The starting design is a 123-residue nanobody (VHH), modelled with all three of its CDR loops against the iron-sulfur cluster insertion protein ErpA from Psychromonas ingrahamii.

Target sequence: MTSEVQVEVAMPIYFSDSAANKVKGLIAEEENPNMKLRVYVTGGGCSGFSYGFTFAETANEDDTKIENAGVTLLVDPMSLQYLVGGTVDYTNGLEGSRFFVNNPNATATCGCGSSFSM

Starting binder sequence: EVQLVESGGGLVKPGGSLRLSCAASGFTLKYFVMAWFRQAPGKEREFVSAIDGFGITLYADSVKGRFTISRDNAKNSLYLQMNSLRAEDTAVYYCARDSDGGYTDDNGSYGYWGQGTLVTVSS

Residues are numbered sequentially along each chain, not by an antibody scheme. All structures here are computational predictions, and all outcomes are calculated from their interfaces rather than measured.

In the binder's CDR1, T28 hydrogen-bonds to E30 on a target helix. Binder Y31 rests against target L26, E30 and F55 and pairs backbones with F55, while binder F32 and V33 lie against target strand residues F55 and T54. In CDR2, D52 hydrogen-bonds to target Y40, and F54 meets target F53 and F99. CDR3 is largely polar: R97, S99 and Y112 engage target E57, D100 and G101 make backbone hydrogen bonds to target R38, and Y103 leans on target Y40.

## Variant 1: D100Y and G101N

Swapping in D100Y and G101N gives a poorer predicted binder than the start. Both original CDR3 residues hold target R38 through the backbone, an arrangement that larger side chains may disturb. The variant cannot be placed reliably on the target, however, so its contacts are unknown.

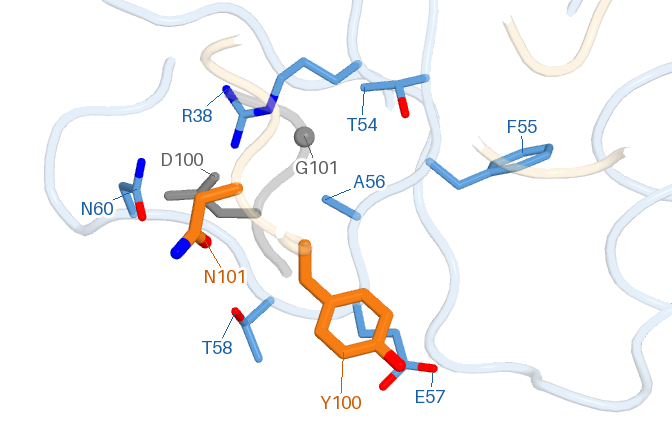
Binder swaps D100Y and G101N near target R38, E57 and N60, with old side chains in gray, new ones in orange and target residues in blue. Dashes in these pictures mark polar contacts in a single prediction; only those that persist from model to model count as bonds in the text.

## Variant 2: Y31F and D52S

Together, Y31F and D52S are predicted to impair binding. One removes a hydroxyl from the ring lying against target L26, E30 and F55; the other shortens and neutralizes the partner of target Y40. No dependable model of the complex emerges, and either swap could be responsible.

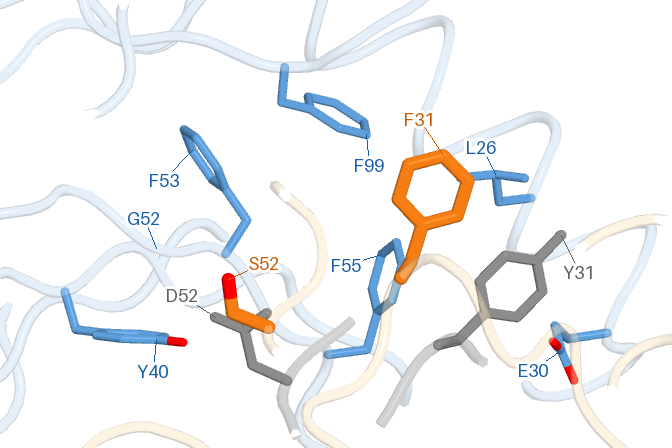
Binder swaps Y31F and D52S with target L26, E30, Y40 and F55.

## Variant 3: Y31N and S99R

The variant carrying Y31N and S99R is also a poorer predicted binder. It gives up the ring that spans the target's helix and strand, and adds a long side chain where the binder's backbone pairs with target E57. Either could be costly, but the binding geometry is too uncertain to tell.

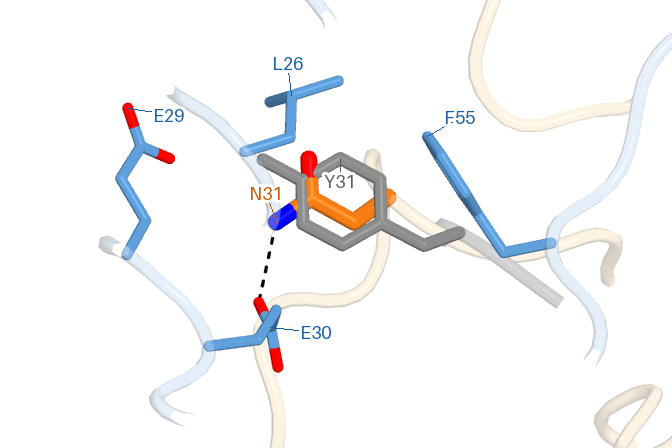
Binder swap Y31N beside target L26, E30 and F55.

## Variant 4: F54Q and G102R

With F54Q and G102R, the nanobody is a far better predicted binder. Binder G102 only grazes target R38, whereas the arginine lies along target R38, N60 and D76 and forms salt bridges with D62 and D63. That acidic pair plausibly outweighs the repulsion from target R38.

Binder Q54 touches target G52 and F53, where the phenylalanine touched F53 and F99, and binder S99 gains a backbone pairing with target T58. The salt bridges are an attractive explanation, though neither swap is tested alone. Both are carried into the new running best.

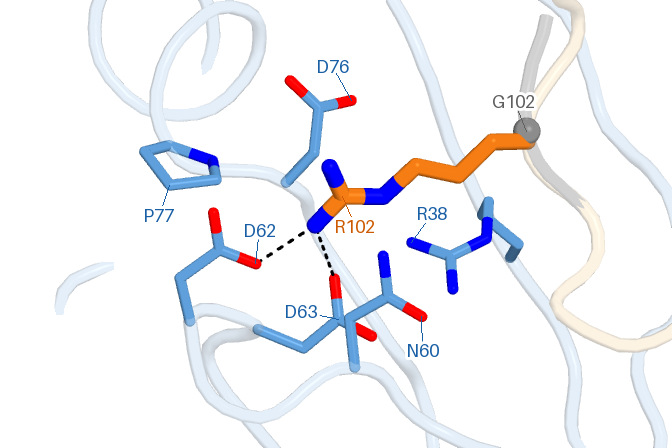
Binder swap G102R among target R38, N60, D62, D63 and D76.

## Variant 5: D98S

On its own, D98S is predicted to improve binding, and it joins the running best. Neither side chain makes lasting contact with the target. Elsewhere, binder Y112 settles against target E57, while binder Q54 and R102 lose their packing with target F53 and D76, respectively. These shifts do not clearly explain the gain, which may come indirectly from the shape or charge of CDR3.

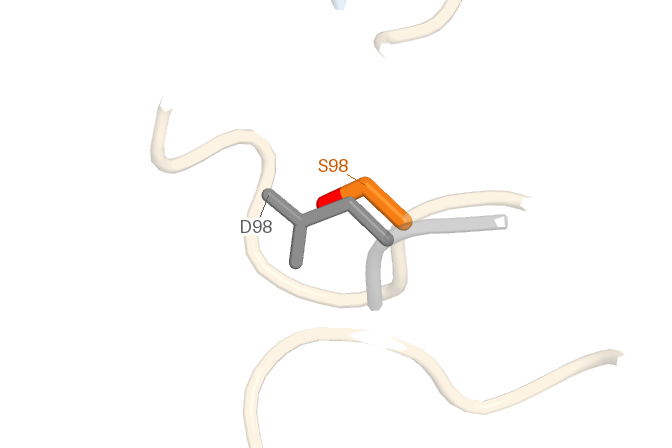
Binder swap D98S, with no target residue near enough to be drawn.

## Variant 6: F32M and G53W

Predicted binding is essentially unchanged by F32M and G53W, and neither is kept. The methionine retains the phenylalanine's contacts with target M35 and F55. In CDR2, a glycine that just brushes target F53 and F116 becomes a tryptophan spread over target L26, F53, T54, F55 and F99. The added contact brings no net benefit, although the two swaps could be offsetting each other.

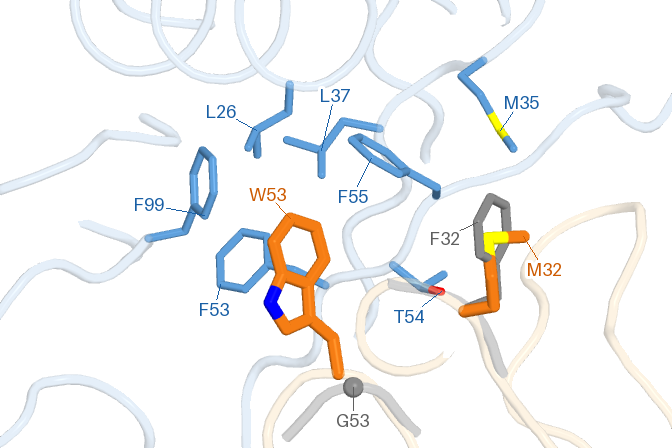
Binder swaps G53W and F32M with target L26, M35, F53, F55 and F99.

## Variant 7: T28H

T28H leaves predicted binding about level and is not carried forward. Like threonine, histidine hydrogen-bonds to target E30 through both backbone and side chain, and it adds some packing there. Preserving those bonds may be why this CDR1 swap is tolerated.

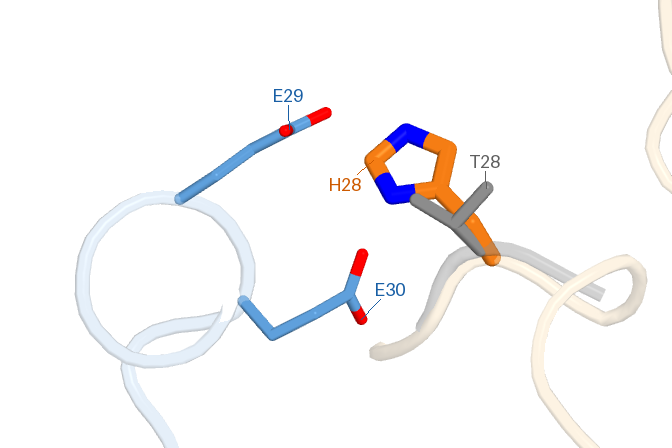
Binder swap T28H next to target E29 and E30.

## Variant 8: F32M and G53N

Pairing F32M with G53N yields a poorer predicted binder. The asparagine gains a hydrogen bond to the backbone of target F53, but the methionine loses target M35 and keeps only F55. Since variant 6 shares F32M, asparagine appears to suit binder position 53 less well than tryptophan in this setting, perhaps because burying an amide among nonpolar groups is costly.

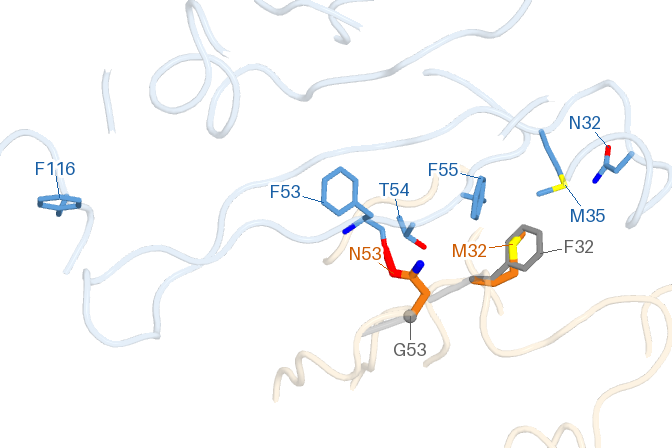
Binder swaps F32M and G53N with target M35, F53 and F55.

## Variant 9: G101N

The single swap G101N is predicted to impair binding severely. In the running best, this glycine lightly touches target R38, T54, F55 and A56. The asparagine makes a backbone hydrogen bond to target R38, and binder R102 regains target D76, but binder S99 loses its bonds to target T58 and binder Q54 its bond to the backbone of target F53. A side chain here seems to push the binder out of register.

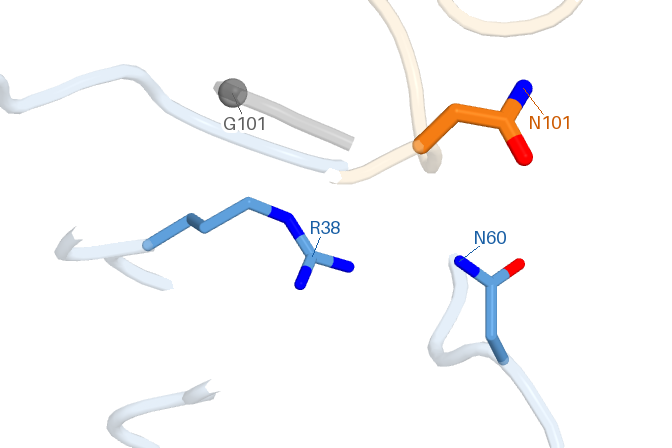
Binder swap G101N near target R38 and N60, with the old binder laid onto the new pose.

## Variant 10: T28K and F32V

Combining T28K and F32V makes a far poorer predicted binder. The lysine lies against target E30 and forms a salt bridge in place of threonine's two hydrogen bonds. The short valine scarcely reaches target T54 and F55, where phenylalanine nestled against M35 and F55. Both losses may contribute, and the new charge pair evidently does not make up for them.

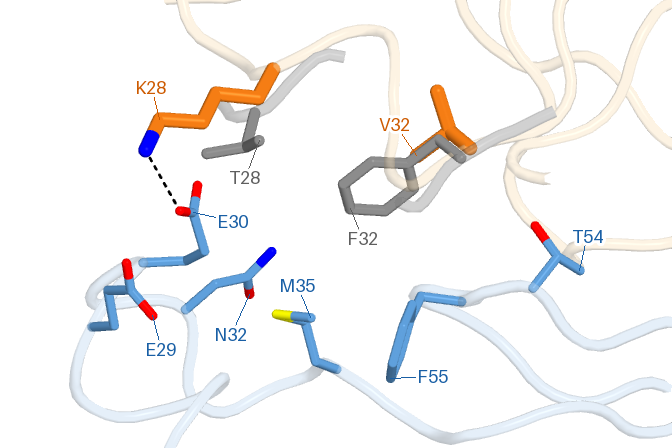
Binder swaps F32V and T28K with target E30, M35 and F55.

## Variant 11: G53L

G53L is predicted to impair binding. The leucine presses against target F53 and T54, where glycine makes little contact at all. The contacts do not explain the decline, and size alone is an unconvincing reason, given that variant 6 accommodates tryptophan.

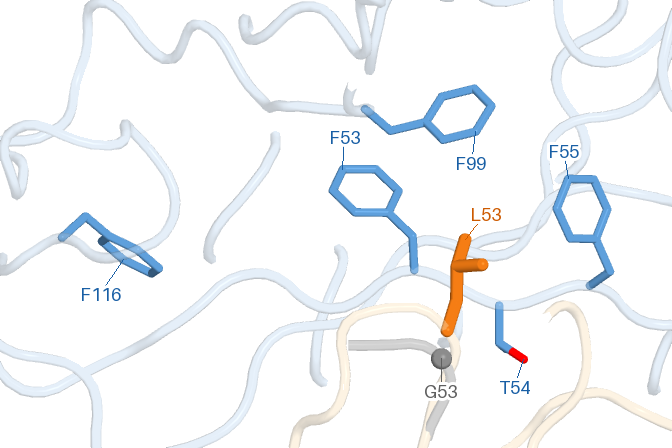
Binder swap G53L near target F53, T54 and F116.

## Variant 12: T28Y

With T28Y, the design is a poorer predicted binder than the running best. The ring rests on target E29 and E30 and the backbone hydrogen bond survives, but the side-chain bond to E30 is gone. Histidine keeps that bond and holds level, which suggests that it matters more than extra packing on the helix.

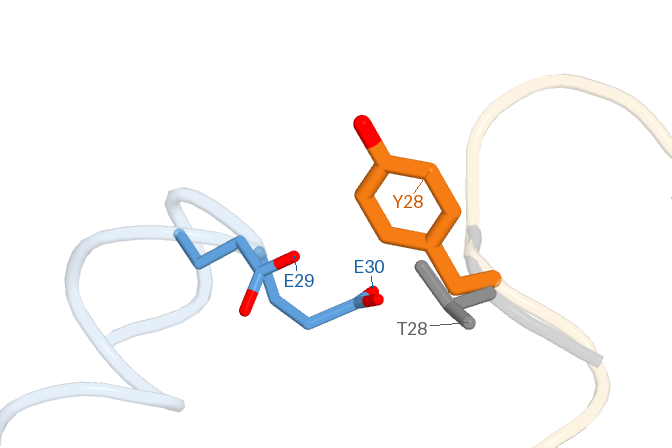
Binder swap T28Y next to target E29 and E30.

## Variant 13: Q54W and R102N

The swaps Q54W and R102N are jointly predicted to impair binding. The tryptophan touches target G52 and F53 but lacks glutamine's hydrogen bonds to the backbone of target F53 and S115. The asparagine, short and neutral, only skims target R38 and N60 and forfeits the salt bridges to D62 and D63. Losing those bridges is a likely cause, though the two effects cannot be separated.

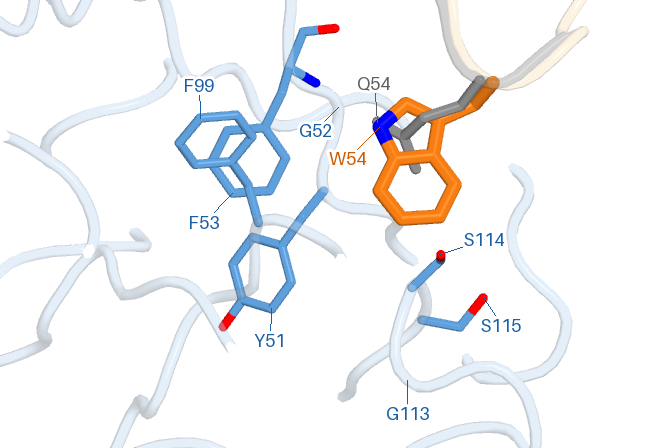
Binder swap Q54W with target G52, F53 and S115.

## Variant 14: G101Y

G101Y produces a far poorer predicted binder. The tyrosine lies against target R38, Y40 and T54, and binder D100 trades its backbone hydrogen bond to target R38 for a salt bridge. Binder Q54 and S99 each lose a hydrogen bond, to target F53 and T58 respectively. As with asparagine, filling this space appears to unsettle contacts in two binder loops.

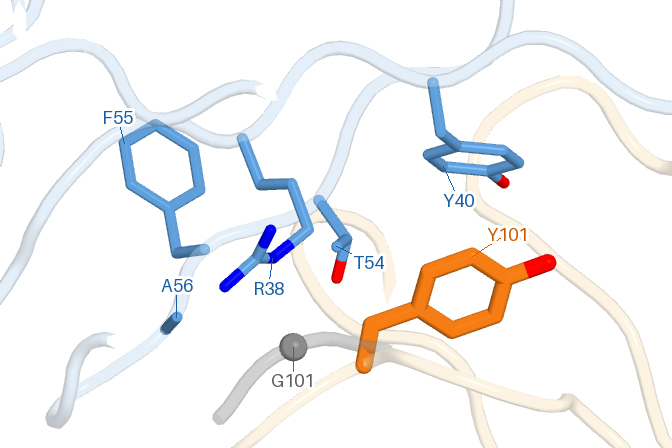
Binder swap G101Y among target R38, Y40 and T54.

## Variant 15: Q54T

Q54T makes little difference to predicted binding, so the running best stands. The glutamine contacts target G52, S115 and F116 and makes hydrogen bonds to the target backbone; the threonine keeps only the packing with S115. Those additional interactions seem to contribute little on balance.

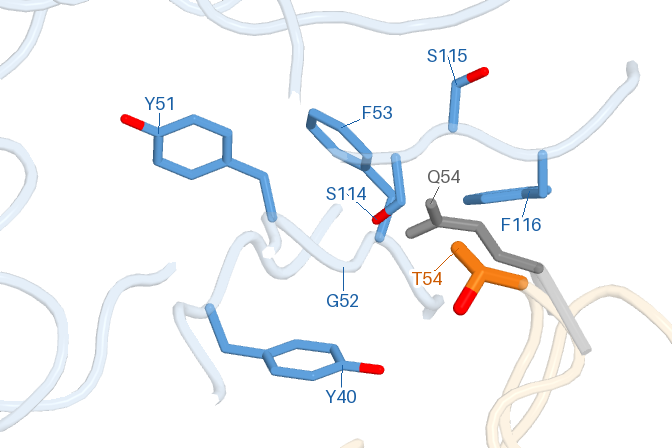
Binder swap Q54T near target G52, F53, S115 and F116.

## Variant 16: Q54E and D100N

A design with Q54E and D100N is about as good a predicted binder as the running best and does not replace it. The glutamate hardly reaches target G52 and F53, again suggesting latitude at binder position 54. The asparagine reproduces aspartate's backbone bond to target R38 and its hydrogen bond and packing with target N60, so these contacts do not appear to need a negative charge.

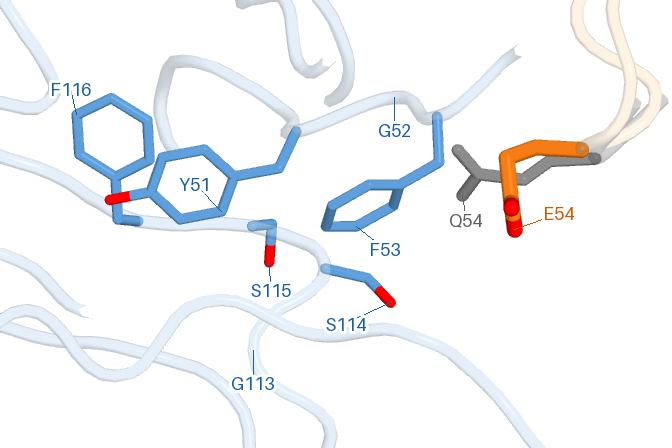
Binder swap Q54E near target G52, F53 and S115.

## Variant 17: F32L and G101W

Introducing F32L and G101W is predicted to impair binding greatly. Leucine replaces the ring that sits against target M35 and F55, and tryptophan takes the glycine's place beside target R38. The complex cannot be modelled with confidence, so the new contacts are unknown. Crowding at binder position 101 would fit the other swaps there, but F32L may share the blame.

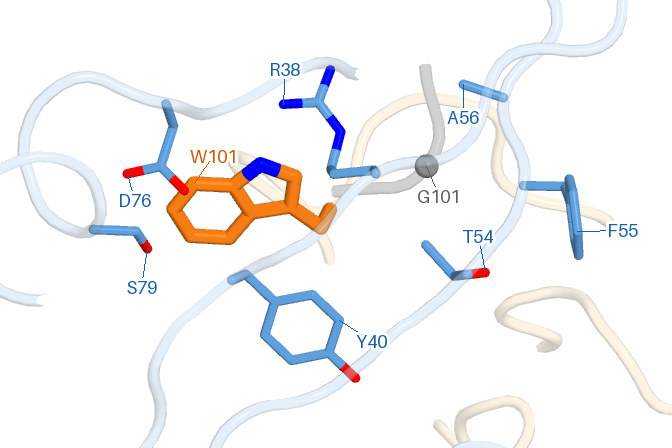
Binder swap G101W near target R38, Y40 and T54, with the variant laid onto the earlier design's pose.

## Variant 18: G53P and G108D

G53P and G108D together give a better predicted binder, and both enter the running best. The proline sits against target T54, where the glycine only brushed target F53 and F116. Binder position 108 has no persistent target contact before or after. Proline may steady CDR2 in a suitable shape, as leucine and asparagine would not, but an indirect contribution from G108D cannot be excluded.

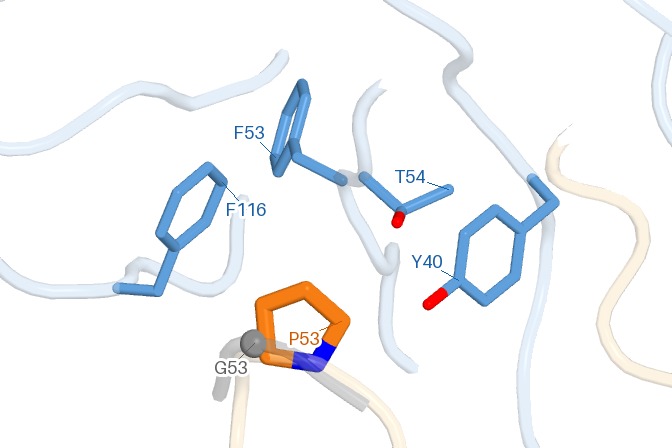
Binder swap G53P with target Y40, F53, T54 and F116.

## What the predictions favor

The overall best is variant 18, which carries G53P, F54Q, D98S, G102R and G108D. It is a far better predicted binder than the start, and its interface is modelled with confidence.

Final binder sequence: EVQLVESGGGLVKPGGSLRLSCAASGFTLKYFVMAWFRQAPGKEREFVSAIDPQGITLYADSVKGRFTISRDNAKNSLYLQMNSLRAEDTAVYYCARSSDGRYTDDNDSYGYWGQGTLVTVSS

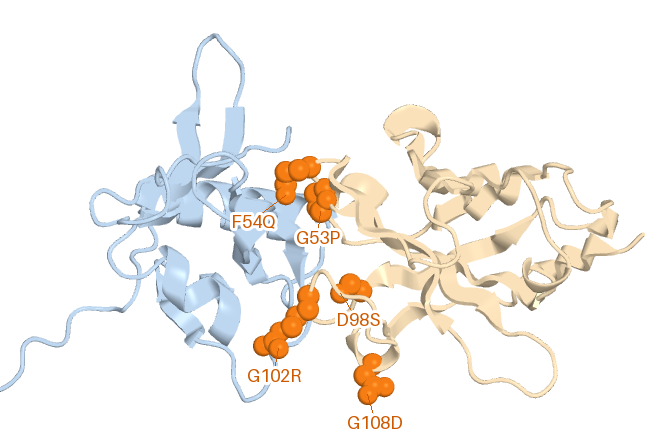
The whole final complex, with the target in pale blue, the binder in pale orange and side chains that differ from the start as orange spheres.

The predictions favor a binder that follows the target from F53 to T58 with hydrogen bonds involving the backbone, and anchors itself on either side. In CDR1, that means a residue at 28 whose side chain hydrogen-bonds to target E30, such as threonine or histidine, and large side chains at 31 and 32, here tyrosine and phenylalanine, against target L26, M35 and F55. Binder V33 covers target T54, binder D52 and Y103 meet target Y40, and binder R97 and Y112 hold target E57, although no variant isolates their contributions.

In CDR3, the favored arrangement is glycine at 101, an arginine at 102 that reaches target D62 and D63, and serine rather than aspartate at 98. In CDR2, proline at 53 is favored in company with D108, while 54 accepts several polar side chains.

The predictions argue most strongly against adding a side chain at binder position 101. They also disfavor tyrosine at 28, leucine at 53 and, on the weaker evidence of paired swaps, short side chains at 31, 32 and 102. Bulk added merely to touch more of this target is best avoided, especially where it displaces existing hydrogen bonds.